The target is preprotein translocase subunit SecD from Hahella, possibly a single domain of it.

Target sequence: MKPEQVLAENENMFAHQGVTLRKGSIAAFMLSARDMKDTSLSDADREAAKKDLLGLIPGLRQLGVFETFEVRDPEIRALVEHMGG

Starting antibody Fv, numbered sequentially along each chain: VH: DVQLQESGPSLVKPSQTLSLTCSVTGDSITKMLLSWIRKFPGNRLEYMGYVLYSGFTEYNPSLKSRISITRDTSKNQYYLDLNSVTTEDTATYYCANLPRDYWGQGTLVTVSA VL: DIVLTQSPATLSVTPGNSVSLSCRASQSLLINLHWYQQKSHESPRLLIKYASKRVSGIPSRFRGRGRGTRFRLSINSVETEDFGMYFCQQTNGLPPTFGGGTKLEIK

Computed backbone of the complex, before any changes:
């Protein structure tokens, strides 16, 4: 399956097996996880990154991301487990 | 292999701070997210919040002005402080890791004059 | 907050018969709904995660189903050890919330 078969260029939402995800959700997860762990950022920015990360987990789990991949960072993995076991 | 146990006073007076400790023992190779949950006399469960090993927390918005969850990584202990309690805070308090289904036995805390 | 409404509040059953417990959510949970059992004087025990995945060691007579806003826990051929409280819990939104519970009791 090619990227454009998942989303047309002018589409922002992806639906598969009843899961609806915004374009860029994987990238947002990766960047939010990085920012949460980045001690050069303010505490407020890191807390916002954690909140963003938590909001992405249910949809990514439904897509099967966490069945196919395992999060290596133990704290991020604990958050993923918390939001659905 | 992992065991959780709550400890602290069984009776607290109104307006005081309720303080509980969760001790973690057993064969644990992972640093765990620790949650506090309470059960009111009518069997209603309320999720109170969690703490990560790094100290990050998330609190139930209804408690955010009164709650603090902390930990001491050298003792494998986690703490709950609930400020300014009223009789409505009377409940059985549990520490837990919900995804892995680890629960303490629970401790009844009564708030009474 | 996401509200979970469990029904019925109390369910009386003769051992050997089958039952179904309902949990309804105020907004879609996808499959992020879990079932706990709590017997008198015990801590809660996880039975089903992600709507339908039985936890290791849970008897096959327990079966969960549903997605979105409507979920059910079925117990086929109820045994005397099954009596107690049953709670649904969601992890789709913060705070993670619990339903009000269904008491399963002997008829």

All structures and binding effects here are computed rather than measured, so they may be mistaken.

## Variant 1: light 30, 31 and 53

Problem: What happens when the light chain takes L to F at position 30, I to R at 31 and K to R at 53?

Solution: Predicted binding is essentially unchanged. Light F30 rests against target Q62 as the leucine did, and the other substituted positions make no lasting contact before or after. Heavy R100 comes near the like-charged target R77. The starting design remains the reference, the best design so far.

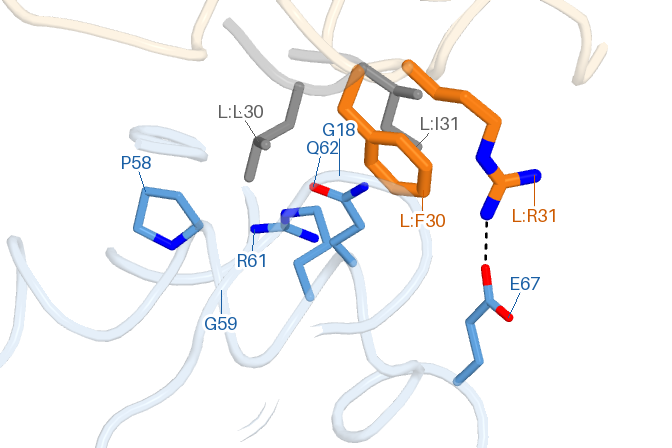
Light L to F at 30 and I to R at 31 near target P58, R61 and Q62, with old side chains gray, new ones orange and target residues blue. Dashes in these pictures mark polar contacts in a single prediction; the discussion ignores those that don't recur across predictions.

## Variant 2: heavy 50, light 34 and 91

Problem: How does heavy Y to Q at position 50 fare alongside light H to I at 34 and T to Y at 91?

Solution: This is a far poorer predicted binder, with no reliable placement on the target. In the reference, heavy Y50 lies against target L79 and light T91 against M83, while light H34 has no stable contact. Losing one ring and adding another may disturb this hydrophobic patch.

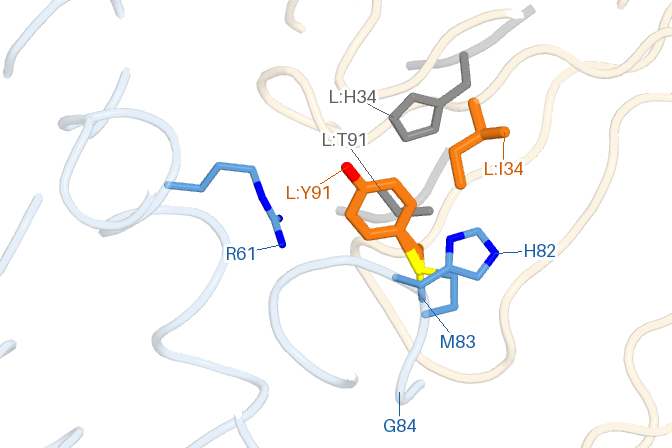
Light T to Y at 91 and H to I at 34, beside target H82, M83 and G84.

## Variant 3: heavy 35, light 53 and 94

Problem: What comes of heavy S to Y at position 35 with light K to N at 53 and L to Y at 94?

Solution: The variant scores far below the reference, and its docking is uncertain. Heavy S35 only grazes target H82, light L94 grazes M83, and light K53 holds no contact. The tyrosines may need more room than these sites offer.

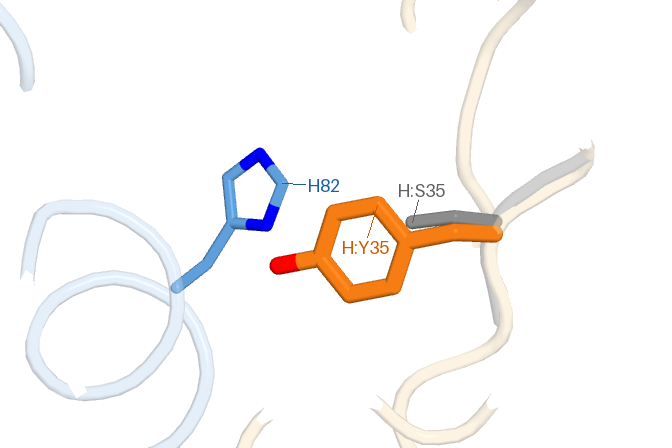
Heavy S to Y at 35 near target H82, overlaid on the reference pose.

## Variant 4: heavy 35 and 54, light 31

Problem: What do heavy S to I at position 35, heavy S to G at 54 and light I to E at 31 do together?

Solution: They are predicted to impair binding, and no dependable pose emerges. The other positions had little contact, but heavy S54 in CDR-H2 hydrogen bonds to target E75 through its backbone and hydroxyl. Glycine lacks that hydroxyl, a plausible but unisolated cause.

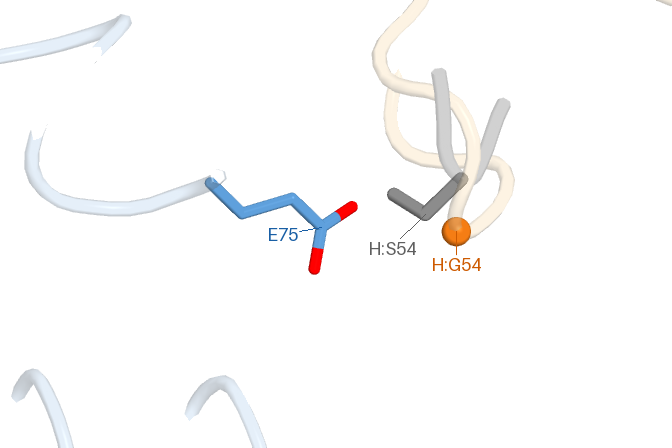
Heavy S to G at 54, beside target E75.

## Variant 5: heavy 32, light 91 and 96

Problem: Where does heavy M to R at position 32 lead, combined with light T to V at 91 and P to F at 96?

Solution: The variant scores below the reference and has no trustworthy pose. Heavy M32 had no regular partner, but light T91 sat against target M83 and light P96 brushed H82. Reshaping CDR-L3 here may spoil the fit.

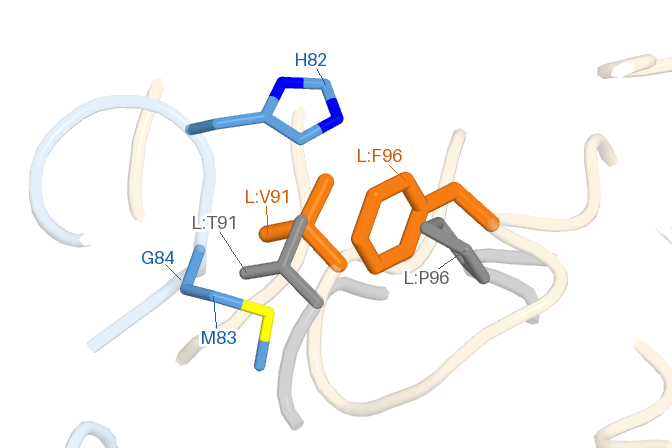
Light T to V at 91 and P to F at 96, near target H82, M83 and G84.

## Variant 6: light 92

Problem: What is the effect of light N to Q at position 92?

Solution: The variant scores level with the reference and is not kept. Either amide only skims target P58 and M83, so the extra length in CDR-L3 seems to gain nothing.

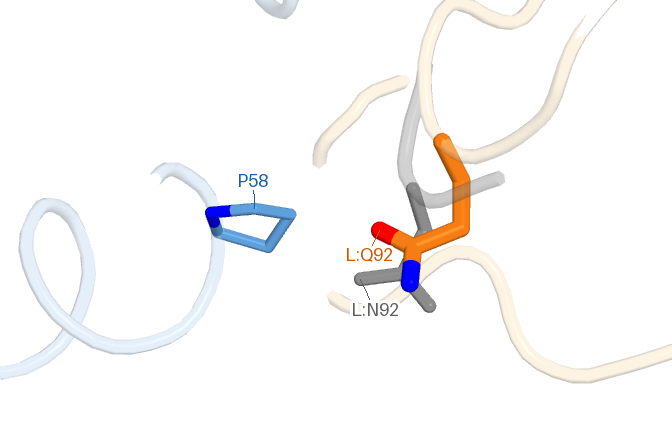
Light N to Q at 92, near target P58.

## Variant 7: heavy 54

Problem: How does heavy S to Y at position 54 perform alone?

Solution: It is predicted to diminish binding sharply, leaving the placement unresolved. Tyrosine keeps a hydroxyl but holds it much farther from the backbone. Target E75 probably needs the short reach of serine.

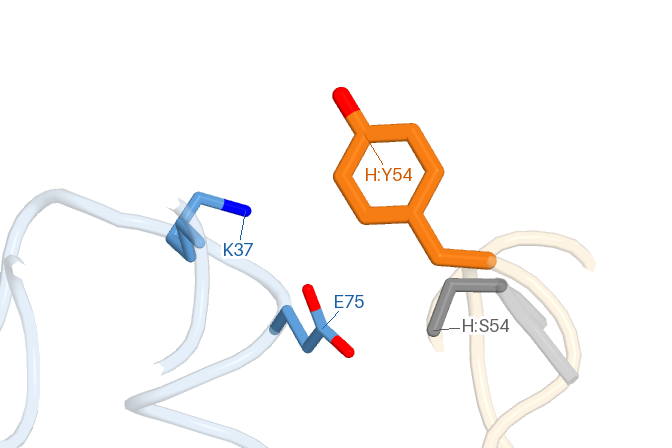
Heavy S to Y at 54, near target K37 and E75.

## Variant 8: heavy 52

Problem: What follows from heavy L to F at position 52?

Solution: The result is a much poorer predicted binder without a convincing pose. Heavy L52 in CDR-H2 nestles against target E75 and L79. Phenylalanine is also hydrophobic, so its larger, flatter shape is the likely difficulty.

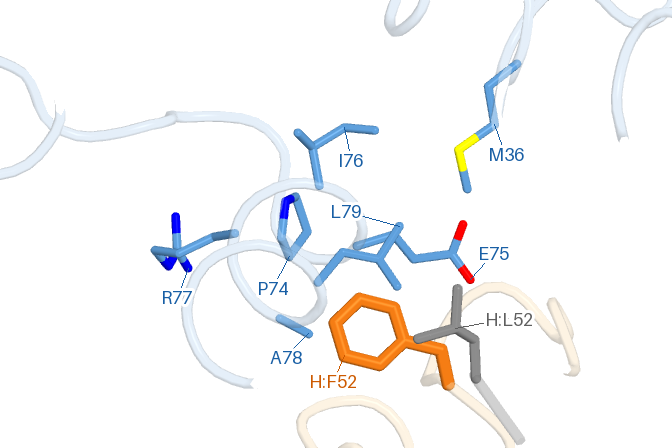
Heavy L to F at 52, overlaid on the reference pose near target E75, A78 and L79.

## Variant 9: heavy 33

Problem: What does heavy L to Q at position 33 do?

Solution: It scores well below the reference, with no reliable docking. Heavy L33 in CDR-H1 covers target A78 and H82 along a helix. A polar amide here probably gives up water without finding replacement hydrogen bonds.

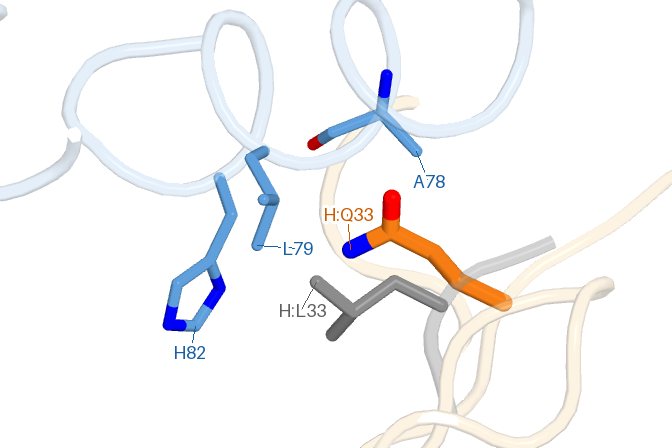
Heavy L to Q at 33, overlaid on the reference pose beside target A78, L79 and H82.

## Variant 10: light 32

Problem: How does light N to E at position 32 compare?

Solution: It is predicted to improve binding. Light N32 in CDR-L1 only brushed target P58 and R61, whereas E32 presses against P58 and forms a salt bridge with R61. Light L30 also gains contact with P58. Added reach and a complementary charge likely explain the gain, and this variant becomes the reference.

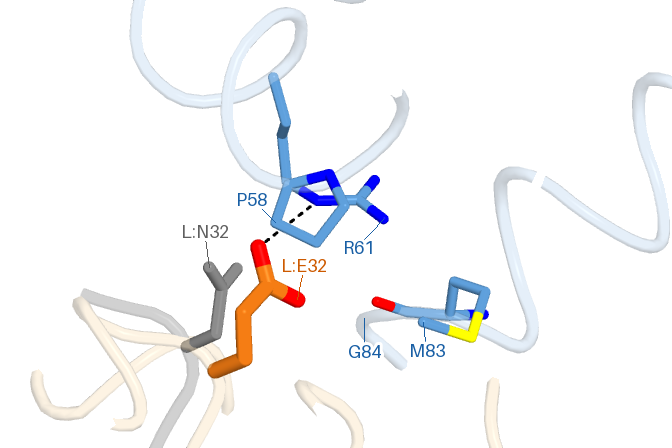
Light N to E at 32, beside target P58 and R61.

## Variant 11: heavy 56, light 92 and 93

Problem: What happens with heavy F to S at position 56 plus light N to R at 92 and G to S at 93?

Solution: The combination is predicted to impair binding severely, and its pose is uncertain. Light N92 and G93 had little or no contact. Heavy F56 in CDR-H2, however, lay across target M36, R46 and K50, a surface that serine is probably too small to cover.

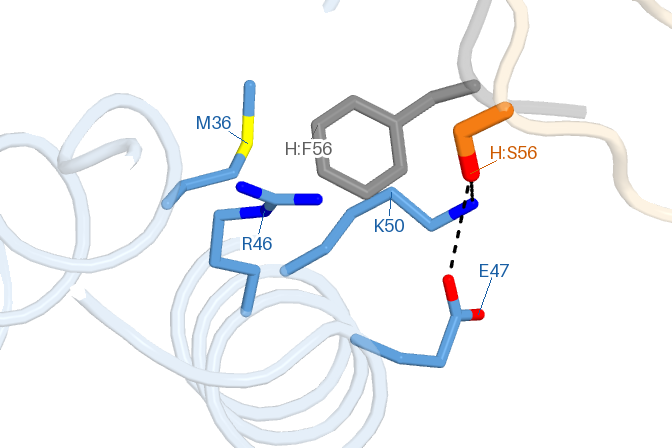
Heavy F to S at 56, near target M36, R46, E47 and K50.

## Variant 12: light 91

Problem: What about light T to V at position 91 by itself?

Solution: This is a far poorer predicted binder, lacking a dependable pose. Valine is close in size to threonine and would seem to suit its partner, target M83. The contacts do not explain the drop.

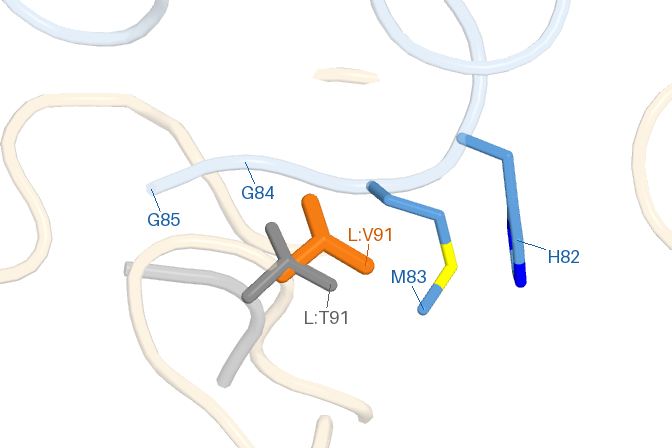
Light T to V at 91 as a lone substitution, near target H82, M83 and G84.

## Variant 13: heavy 31, light 50 and 91

Problem: How does light T to V at position 91 fare with light Y to Q at 50 and heavy K to S at 31?

Solution: Together they are predicted to boost binding. Light V91 keeps the contact with target M83 and adds a backbone-to-backbone hydrogen bond with G84. Light Q50 in CDR-L2 still leans on target R61, but trades the tyrosine's hydrogen bond to R61 for one to the E81 backbone.

Heavy 31 stays out of contact, though heavy M32 now meets target P74 and E75, and heavy P99 meets A78. Since valine alone fared badly, its effect evidently depends on its companions. All three substitutions enter the reference.

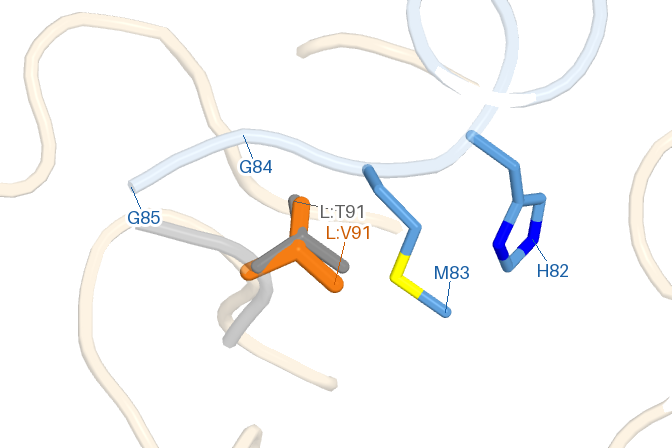
Light T to V at 91 within the combined variant, near target M83, G84 and G85.

## Variant 14: heavy 56

Problem: What does heavy F to S at position 56 do on its own?

Solution: It scores far below the reference. Heavy S56 hydrogen bonds to target E47 but gives up the ring's packing on M36, R46 and K50. Heavy Y53 gains contacts with target P74 and E75 as heavy M32 loses them, and heavy Y50 leaves L79. The new contacts apparently cannot replace the lost packing.

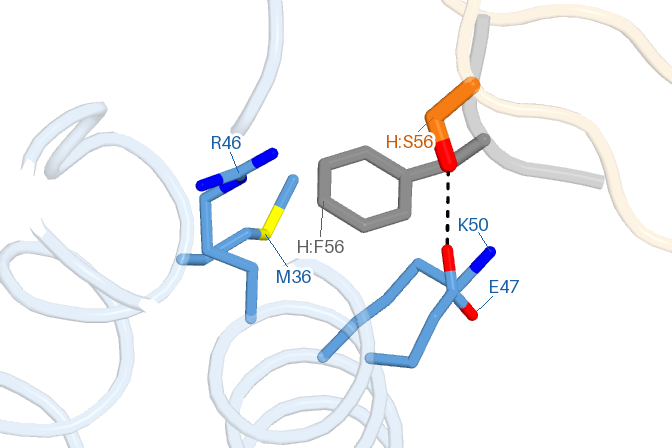
Heavy F to S at 56 as a lone substitution, beside target M36, R46, E47 and K50.

## Variant 15: heavy 100, light 49 and 92

Problem: What results from heavy R to K at position 100 with light K to R at 49 and N to R at 92?

Solution: The variant is a better predicted binder. Light R92 settles against target P58, which asparagine only skimmed, perhaps helped by its longer aliphatic stem. Light R49, in the framework, grazes H82 as well as E81, and heavy 100 still has no lasting contact. No substitution can be credited individually, and all three join the reference.

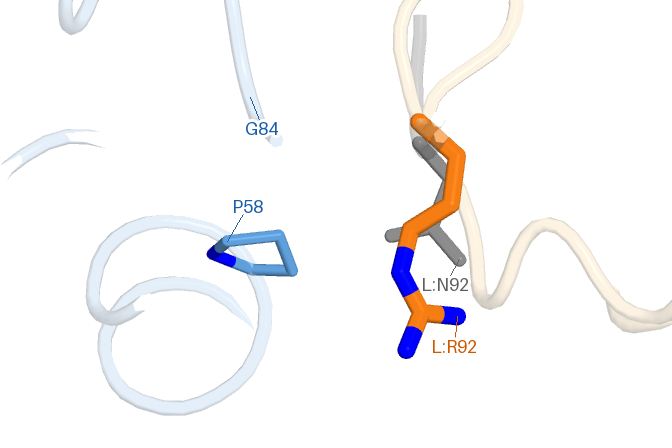
Light N to R at 92, near target P58 and G84.

## Variant 16: heavy 52

Problem: How does heavy L to V at position 52 turn out?

Solution: It is predicted to diminish binding greatly. Heavy V52 still touches target E75 and L79, but heavy Y53 loses its backbone hydrogen bond to E75 and heavy F56 loses contact with E47. With phenylalanine also faring badly, leucine's particular shape may be what seats this loop.

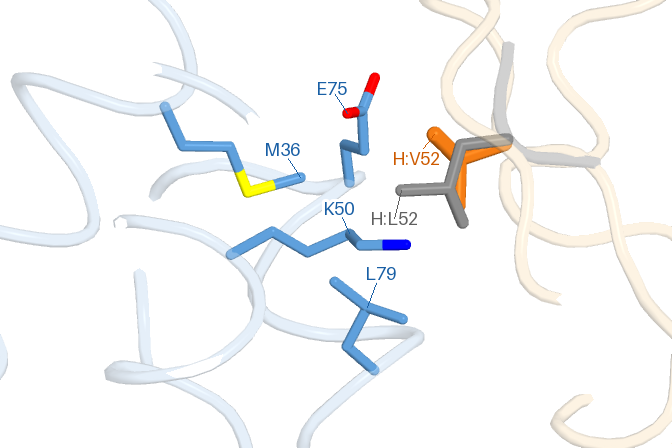
Heavy L to V at 52, beside target E75 and L79.

## Variant 17: heavy 50 and 58, light 30

Problem: What comes of heavy Y to D at position 50, heavy E to P at 58 and light L to F at 30?

Solution: The variant scores far below the reference and cannot be placed reliably. Heavy Y50 was hydrogen bonded to target K50 while covering L79 and M83, heavy E58 formed a salt bridge with K50, and light L30 touched P58 and Q62. Light F30 was tolerated in variant 1, so suspicion falls on the lost heavy-chain ring and salt bridge.

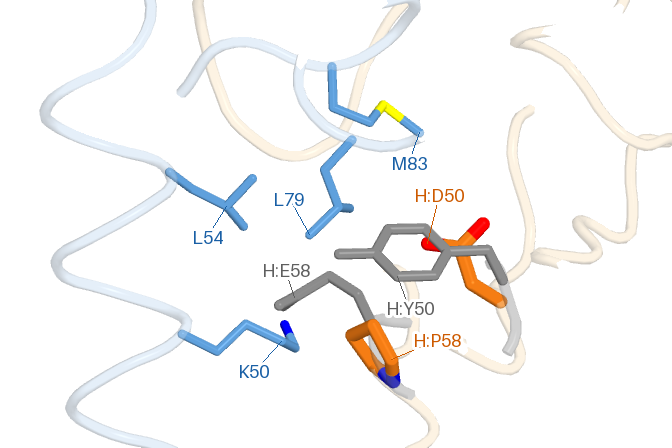
Heavy Y to D at 50 and E to P at 58, overlaid on the reference pose near target K50, L79 and M83.

## Variant 18: heavy 54 and 56, light 30

Problem: What is the effect of heavy S to D at position 54, heavy F to Y at 56 and light L to W at 30?

Solution: This is a much poorer predicted binder, with uncertain docking. Aspartate would put a negative charge where serine hydrogen bonds to target E75, making repulsion a plausible cause. The other substitutions add bulk against the target's M36 to K50 patch and its P58 and Q62, and may also contribute.

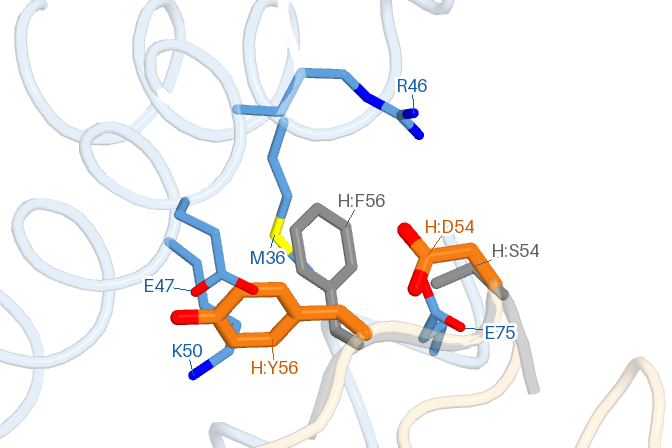
Heavy F to Y at 56 and S to D at 54, overlaid on the reference pose near target M36, R46, K50 and E75.

## What the target wants

The best design is variant 15, which scores far above the start, with moderate confidence in its modelled interface. It carries heavy S31 and K100, and light E32, R49, Q50, V91 and R92.

Final sequence: VH: DVQLQESGPSLVKPSQTLSLTCSVTGDSITSMLLSWIRKFPGNRLEYMGYVLYSGFTEYNPSLKSRISITRDTSKNQYYLDLNSVTTEDTATYYCANLPKDYWGQGTLVTVSA VL: DIVLTQSPATLSVTPGNSVSLSCRASQSLLIELHWYQQKSHESPRLLIRQASKRVSGIPSRFRGRGRGTRFRLSINSVETEDFGMYFCQQVRGLPPTFGGGTKLEIK

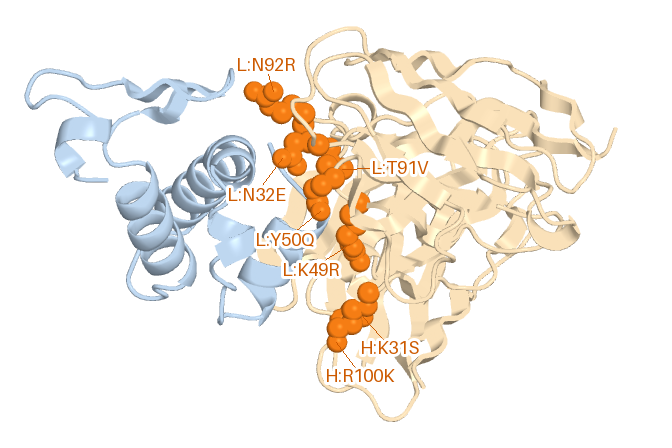
The final complex, with the target pale blue, the binder pale orange and substituted side chains as orange spheres.

On the heavy chain, the predictions favor closely fitted hydrophobic side chains: L33 against target A78 and L79, L52 against E75 and L79, and the F56 ring across M36, R46, E47 and K50. They favor a small hydrogen bond donor, heavy S54, at target E75. Heavy Y50 and E58, which both engage target K50, look worth keeping, though neither was changed alone.

On the light chain, the clearest predicted gain comes from an acidic residue at 32 that reaches target R61. Light Q50 and V91, which bond to the target backbone at E81 and G84, are favored as a set with heavy S31. Light R92 against target P58 likewise helps only as part of a tested group.

The predictions argue against resizing heavy 52, making heavy 33 polar, stripping the ring from heavy 56, placing bulk or probably negative charge at heavy 54, and introducing light V91 without its companions.